Side-chain preferences of a minibinder against a stage 0 sporulation protein A homolog

The target sequence, from a bacterial stage 0 sporulation protein A homolog: MPEKVLIVEDEPDTLQLLKESLESEGYEVITAIDGIEAEDKTHRENPDIIILDIFLPKRDGYEVCRRLREDKSSFGIPIIMLTAKDDYGSRLKGFLQGAFDYVTKPFSTEDLINKTRKLLSTRKK

The starting design, a 67-residue minibinder: PLKNINYESFLRRIDLAFEDAAQFVRDHAKKTGDKAEEKRDIQMLKEIRERSKKQAKKFHEEILAAQ

Here is the predicted structure of the unmutated complex.
């Protein structure tokens, strides 16, 4: 079965771009548009990796990341933070909440795909 | 439903994430020259790495006990 990616993004054009990019690489893509939906779908769909925007309605990406790390059903799922906010403090905070990598908007789809592939490959070893 | 975690693979990912974050901190310190901030932030990353490994061990043991 193809590896499953959850994309969490409330901006429709960005969400569509991410979805199309990852589907073209052969991944199964699930989407969420807010932080509460992200946690619900993580539990229900058991994704292999999460791409998580920081600025989300209802529950922001930092809080989502922290909560997923505290739940044994989702603890091991790698998380890439997606952010327009690339200042030092914001990026350090993401790492401290349990993010494994970052992608800055505007982003290269090639960079996103490479980071996704890298994290998924280390899962198997 | 609980997903079966490859424990050793996850420990490796914690270490790789730490290495990436530490390099980010060091790169920032090269730009600013702020060695005290670098030391403090590296120490924070080390503490999170250790907390993450403890959490991973706890969840791994719980998963094994449920089998």

The binder lays two helices across a site that includes the target's helical residues Tyr88, Leu92, Phe95 and Leu96, its loop residues Phe75 and Phe100, and its C-terminal stretch from Lys118 to Lys125. All structures and binding outcomes here are computed predictions, not measurements. Each mutant is made from the working design, the best sequence up to that point.

F10I changes binder Phe10, in the first helix, which touches target Phe75, Gly76 and Phe100. The mutant is predicted to bind about as tightly as the start and is not kept. Ile10 retains only Phe75, suggesting that the ring's other contacts add little.

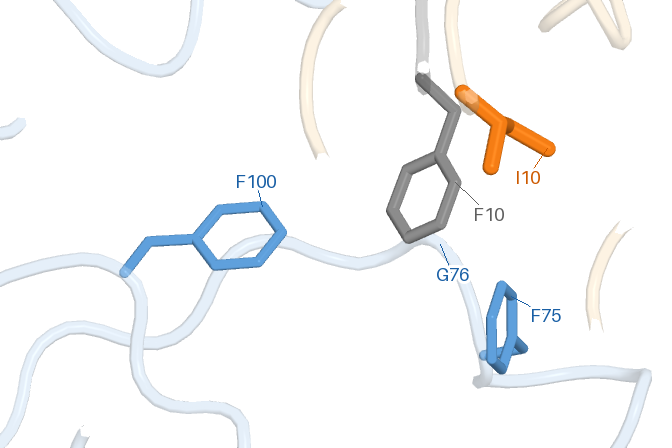
F10I beside target Phe75, Gly76 and Phe100, with the old side chain gray, the new one orange and target residues blue. Here and below, any dashes link polar atoms that lie close in one sampled model; the text follows the consensus of the predictions, so the two can differ.

D41Y replaces binder Asp41, in the second helix, which hydrogen-bonds to target Tyr88 and lies against Leu92. Compared with the working design, it ranks lower for predicted binding. Tyr41 cannot be placed reliably, so loss of the hydrogen bond is only a possible cause.

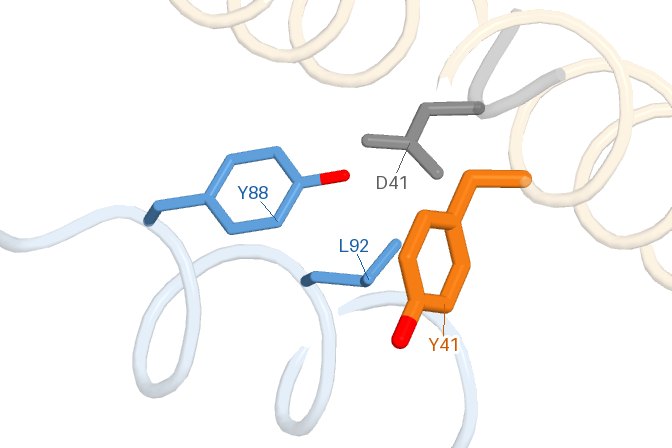
D41Y with target Tyr88 and Leu92.

D41F and F59A change the same aspartate and binder Phe59, which rests on target Glu70, Asp71, Lys72 and Phe75 from farther along the second helix. Modelled binding is judged far worse. There is no dependable structure, and either mutation or both could be responsible.

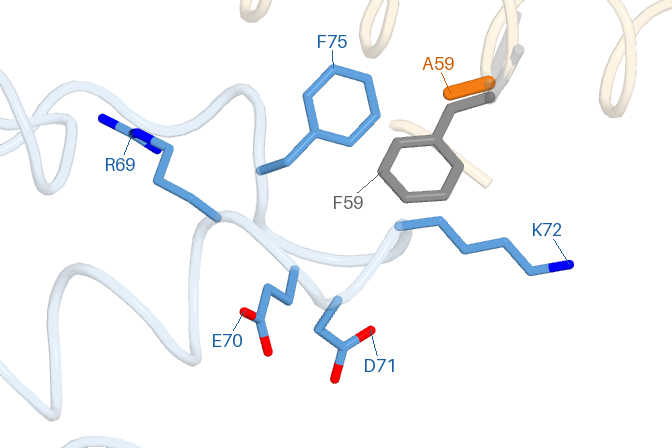
F59A with target Glu70, Asp71, Lys72 and Phe75.

I48L alters binder Ile48, a second-helix contact of target Leu96. Predicted binding is essentially preserved, and the working design stays. Leucine also reaches Leu96, so the branching of this side chain seems unimportant.

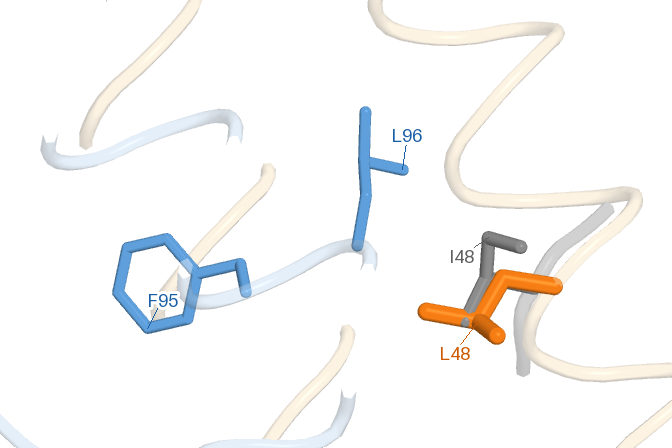
I48L with target Phe95 and Leu96.

D41E lengthens the binder's acid beside target Tyr88 and Leu92. This sequence is expected to bind more loosely. Glu41 keeps those contacts and the hydrogen bond, but binder Leu45 loses target Leu92, so the extra methylene may disturb nearby packing.

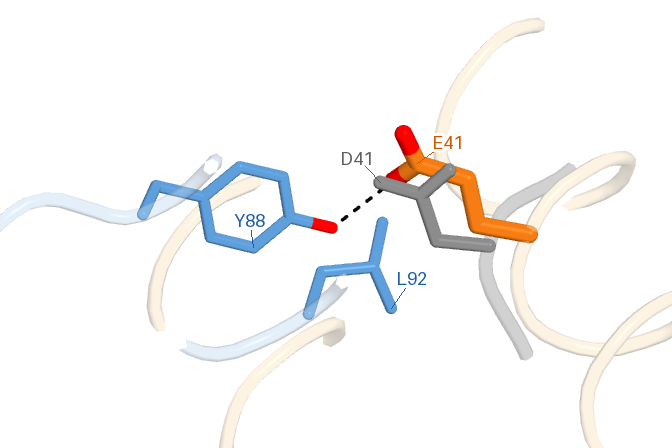
D41E with target Tyr88 and Leu92.

D41P and F59W replace the binder's aspartate at target Tyr88 and its ring at Glu70 to Lys72 and Phe75. The mutant ranks below the working design for predicted binding. Its placement is uncertain. Proline could distort the helix, but its effect is not isolated.

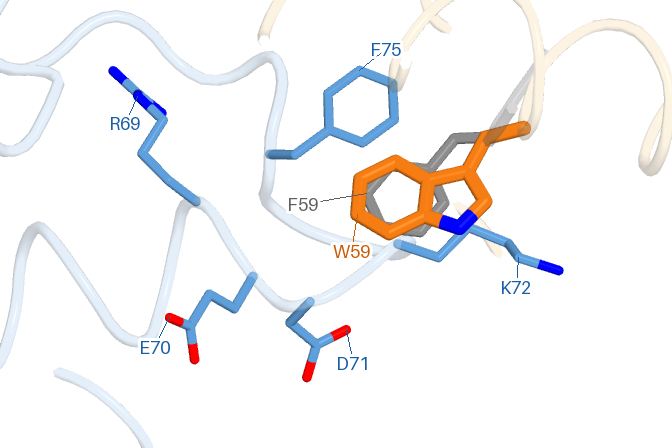
F59W with target Glu70, Asp71, Lys72 and Phe75.

S52E puts an acid at binder Ser52, which only grazes target Phe75 from the second helix. Computed binding is judged about equivalent, and serine stays. Glu52 forms a salt bridge with target Arg69, perhaps gaining no more than it costs to strip water from the charges.

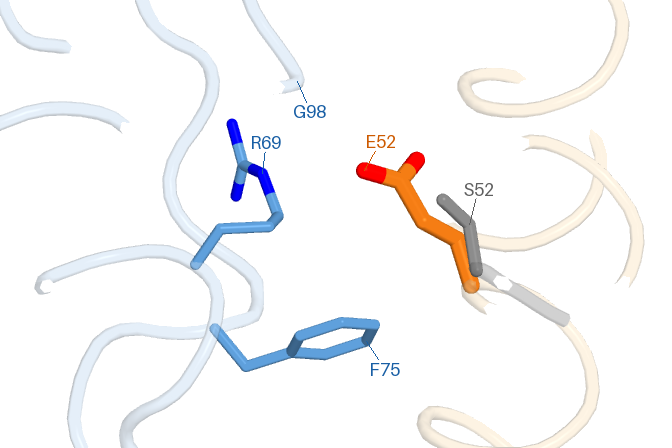
S52E with target Arg69, Phe75 and Gly98.

I48K places a positive charge where the binder's isoleucine meets target Leu96. Predicted binding is improved, and this becomes the working design. Lys48 still touches Leu96, while binder Phe24 loses target Phe95. Lysine can pack with its carbon chain and leave its tip in water, but the contacts do not explain the gain.

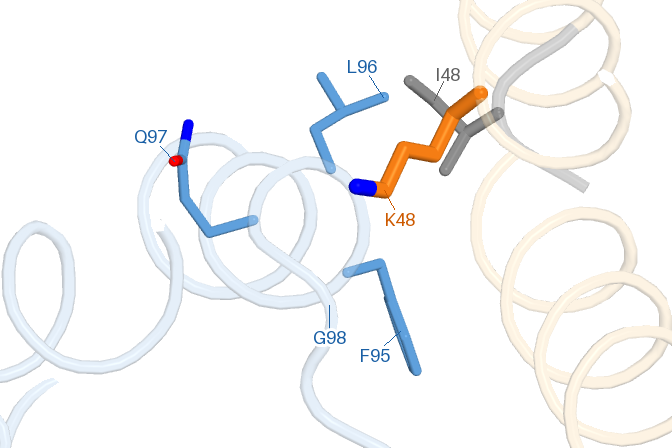
I48K with target Phe95, Leu96, Gln97 and Gly98.

R13L and F24L alter the binder's first helix, where Arg13 touches target Phe100 and Thr122, and Phe24 touches target Tyr88 and Arg91. The sequence is predicted to bind more tightly, and both are carried forward. Leu13 adds target Leu119 and Arg123, and Leu24 regains Phe95. Removing a positive charge near the target's basic C terminus plausibly helps, though neither mutation is tested alone.

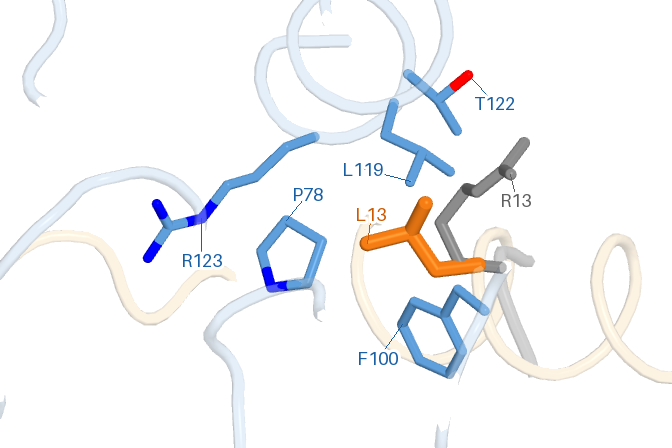
R13L with target Phe100, Leu119, Thr122 and Arg123.

D41W and F59K replace binder Asp41, the partner of target Tyr88, and binder Phe59, beside target Phe75. Against the working design, the mutant ranks far lower for predicted binding. Trp41 meets target Leu92 and Leu96 but leaves Tyr88, and Lys59 gives up target Glu70 and Asp71. Both losses may contribute.

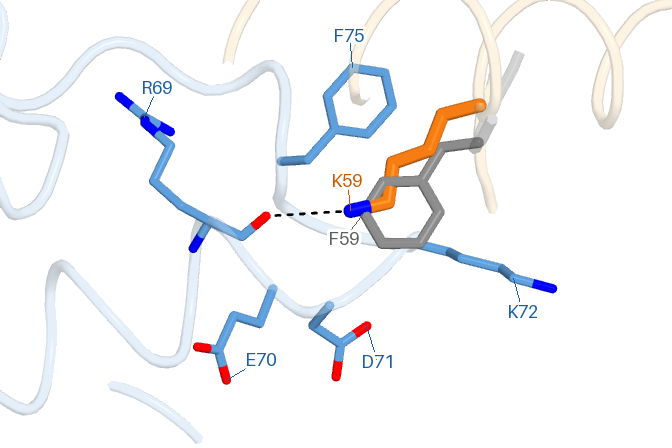
F59K with target Glu70, Asp71, Lys72 and Phe75.

L13V shortens binder Leu13, which sits among target Phe100, Leu119, Thr122 and Arg123. Its modelled binding is judged worse. Val13 no longer reaches Leu119, and both its shorter reach and valine's weaker preference for helices may matter.

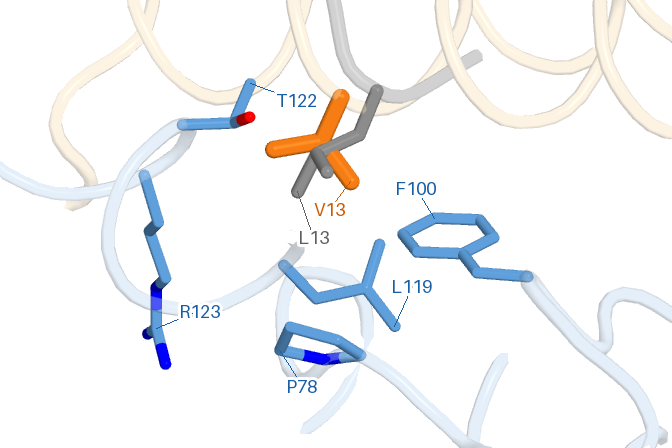
L13V with target Phe100, Leu119, Thr122 and Arg123.

F10A and F59W change two binder rings that share target Phe75. Predicted binding is roughly preserved, and neither is kept. Ala10 makes no lasting contact, while Trp59 holds all the partners of Phe59. Unless the effects cancel, position 10 is tolerant and position 59 accepts a larger ring.

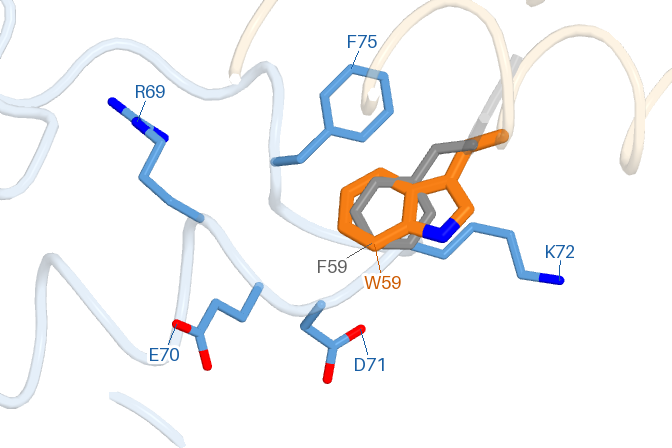
F59W with target Arg69 through Lys72 and Phe75.

I5V and E62D trim binder Ile5, a loop residue against target Phe75, and binder Glu62, a second-helix residue at the fringe of target Lys72. The sequence is expected to bind about as tightly and is set aside. Val5 only brushes target Arg123, as Asp62 does Lys72, so both positions appear peripheral.

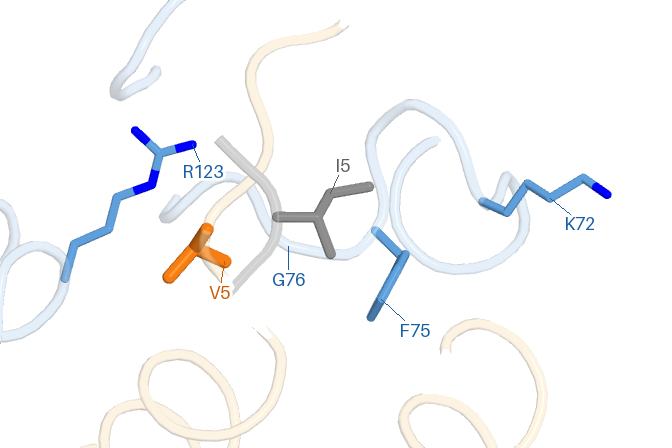
I5V with target Lys72, Phe75, Gly76 and Arg123.

F10Q and A56S bring polar groups to binder Phe10 and Ala56, both in contact with target Phe75. The mutant ranks about level for predicted binding and is not adopted. Both new residues still meet Phe75, and Gln10 loses target Phe100, again suggesting that position 10 needs no ring.

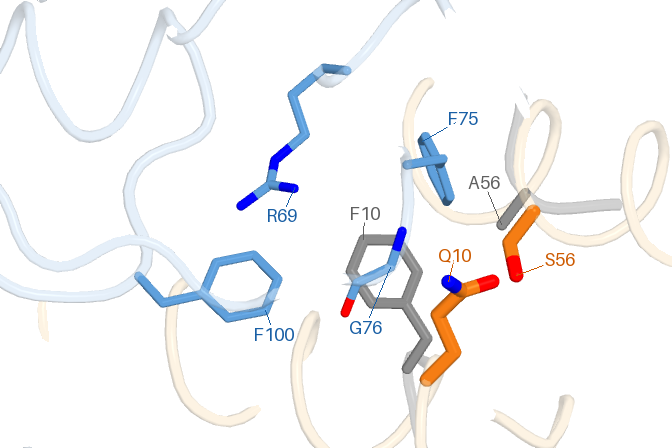
F10Q and A56S with target Arg69, Phe75, Gly76 and Phe100.

A21V and F59D change binder Ala21, facing target Phe95 from the first helix, and binder Phe59, along target Glu70 to Lys72 and Phe75. Computed binding is judged worse. Val21 keeps Phe95, but binder Asp20 and Leu24 lose it, and Asp59 loses target Glu70 and Asp71. Crowding at Phe95 or repulsion between acids could be the cause.

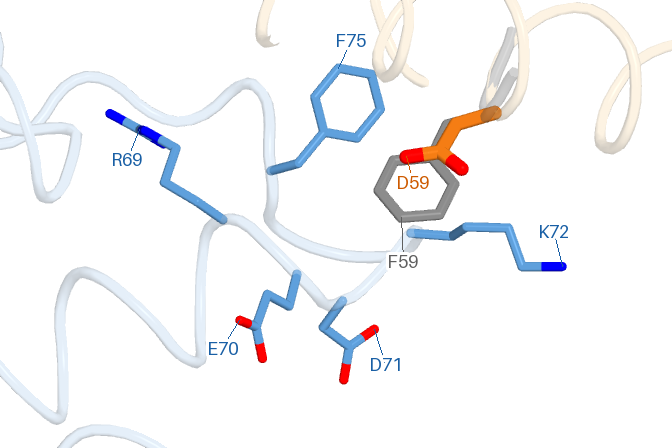
F59D with target Glu70, Asp71, Lys72 and Phe75.

F10I and D20I replace the binder's ring at target Phe75, Gly76 and Phe100, and its first-helix Asp20, which touches target Phe95 and forms a salt bridge with Lys118 but lies near Asp101. Predicted binding is improved, and both enter the working design. Ile10 keeps Phe75 and Gly76, while Ile20 rests against Phe95 and Asp101. Since F10I alone makes little difference in the starting design, D20I probably supplies the gain, with nonpolar contact and relief of repulsion outweighing the lost salt bridge.

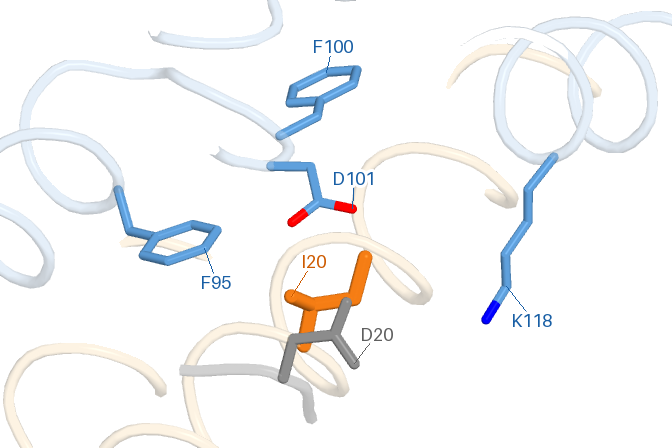
D20I with target Phe95, Phe100, Asp101 and Lys118.

M44L changes binder Met44, which leans on target Leu96 from the second helix. The mutant is predicted to bind with much the same tightness, and methionine stays. Leu44 keeps the contact, so either nonpolar side chain seems to serve.

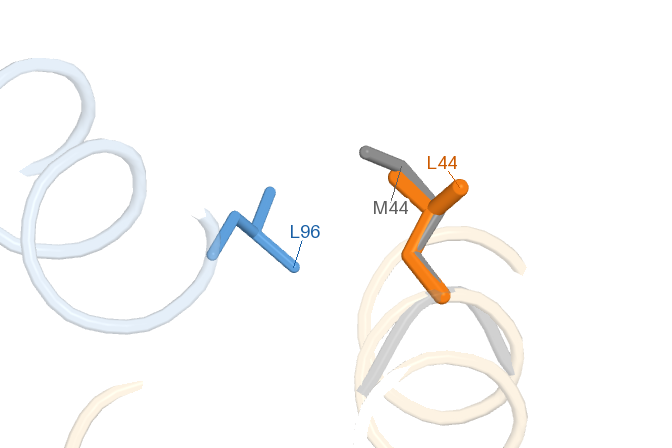
M44L with target Leu96.

L13I and L24Q alter the binder's leucines at target Phe100, Leu119, Thr122 and Arg123, and at target Tyr88, Arg91 and Phe95, respectively. The mutant ranks lower than the working design for predicted binding. Ile13 loses Arg123, and Gln24 hydrogen-bonds to Arg91 but leaves Tyr88. Poorer packing at either position could account for the drop.

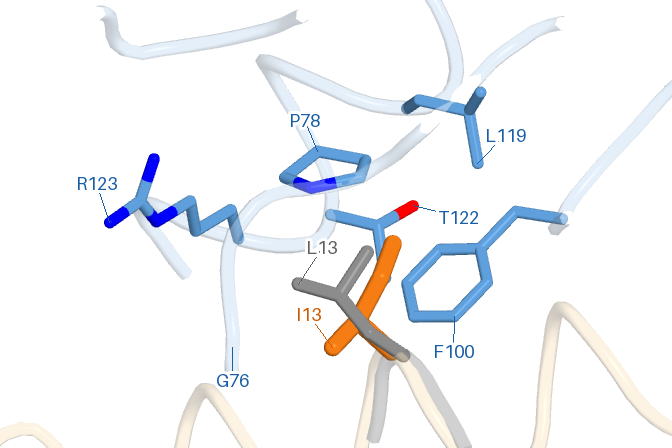
L13I with target Phe100, Leu119, Thr122 and Arg123.

The best design of the series carries F10I, R13L, D20I, F24L and I48K, and ranks far above the start in predicted binding, with a confidently modelled interface: PLKNINYESILRLIDLAFEIAAQLVRDHAKKTGDKAEEKRDIQMLKEKRERSKKQAKKFHEEILAAQ

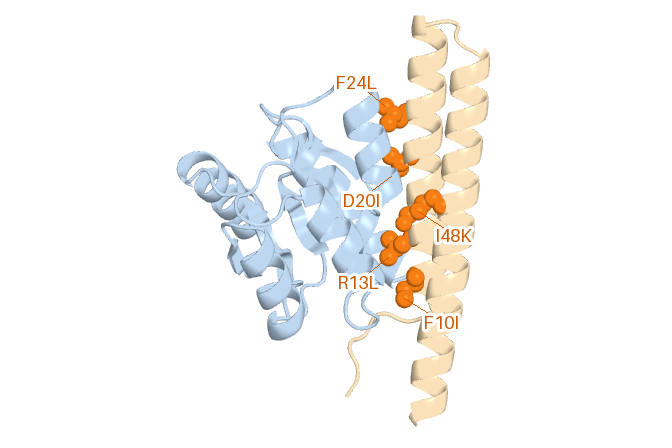
The final complex, with the target pale blue, the binder pale orange and side chains that differ from the start as orange spheres.

The predictions favor aliphatic side chains along the binder's first helix: leucine at 13 reaching target Phe100 and Leu119, isoleucine at 20 beside Phe95 and Asp101, and leucine at 24 against Tyr88, Arg91 and Phe95. They disfavor valine at 13 and probably an acid at 20. The evidence for position 24 comes only from paired mutations.

On the second helix, they favor aspartate at 41, hydrogen-bonded to target Tyr88, since every mutant replacing it ranks lower, even with glutamate. Lysine is preferred at 48, beside target Leu96. An aromatic ring at 59 appears to suit target Glu70 to Lys72 and Phe75, making small or charged residues there worth avoiding, although none is tested alone. Binder positions 5, 10, 44, 52, 56 and 62 appear to tolerate the substitutions tried, and an added salt bridge does not by itself ensure tighter predicted binding.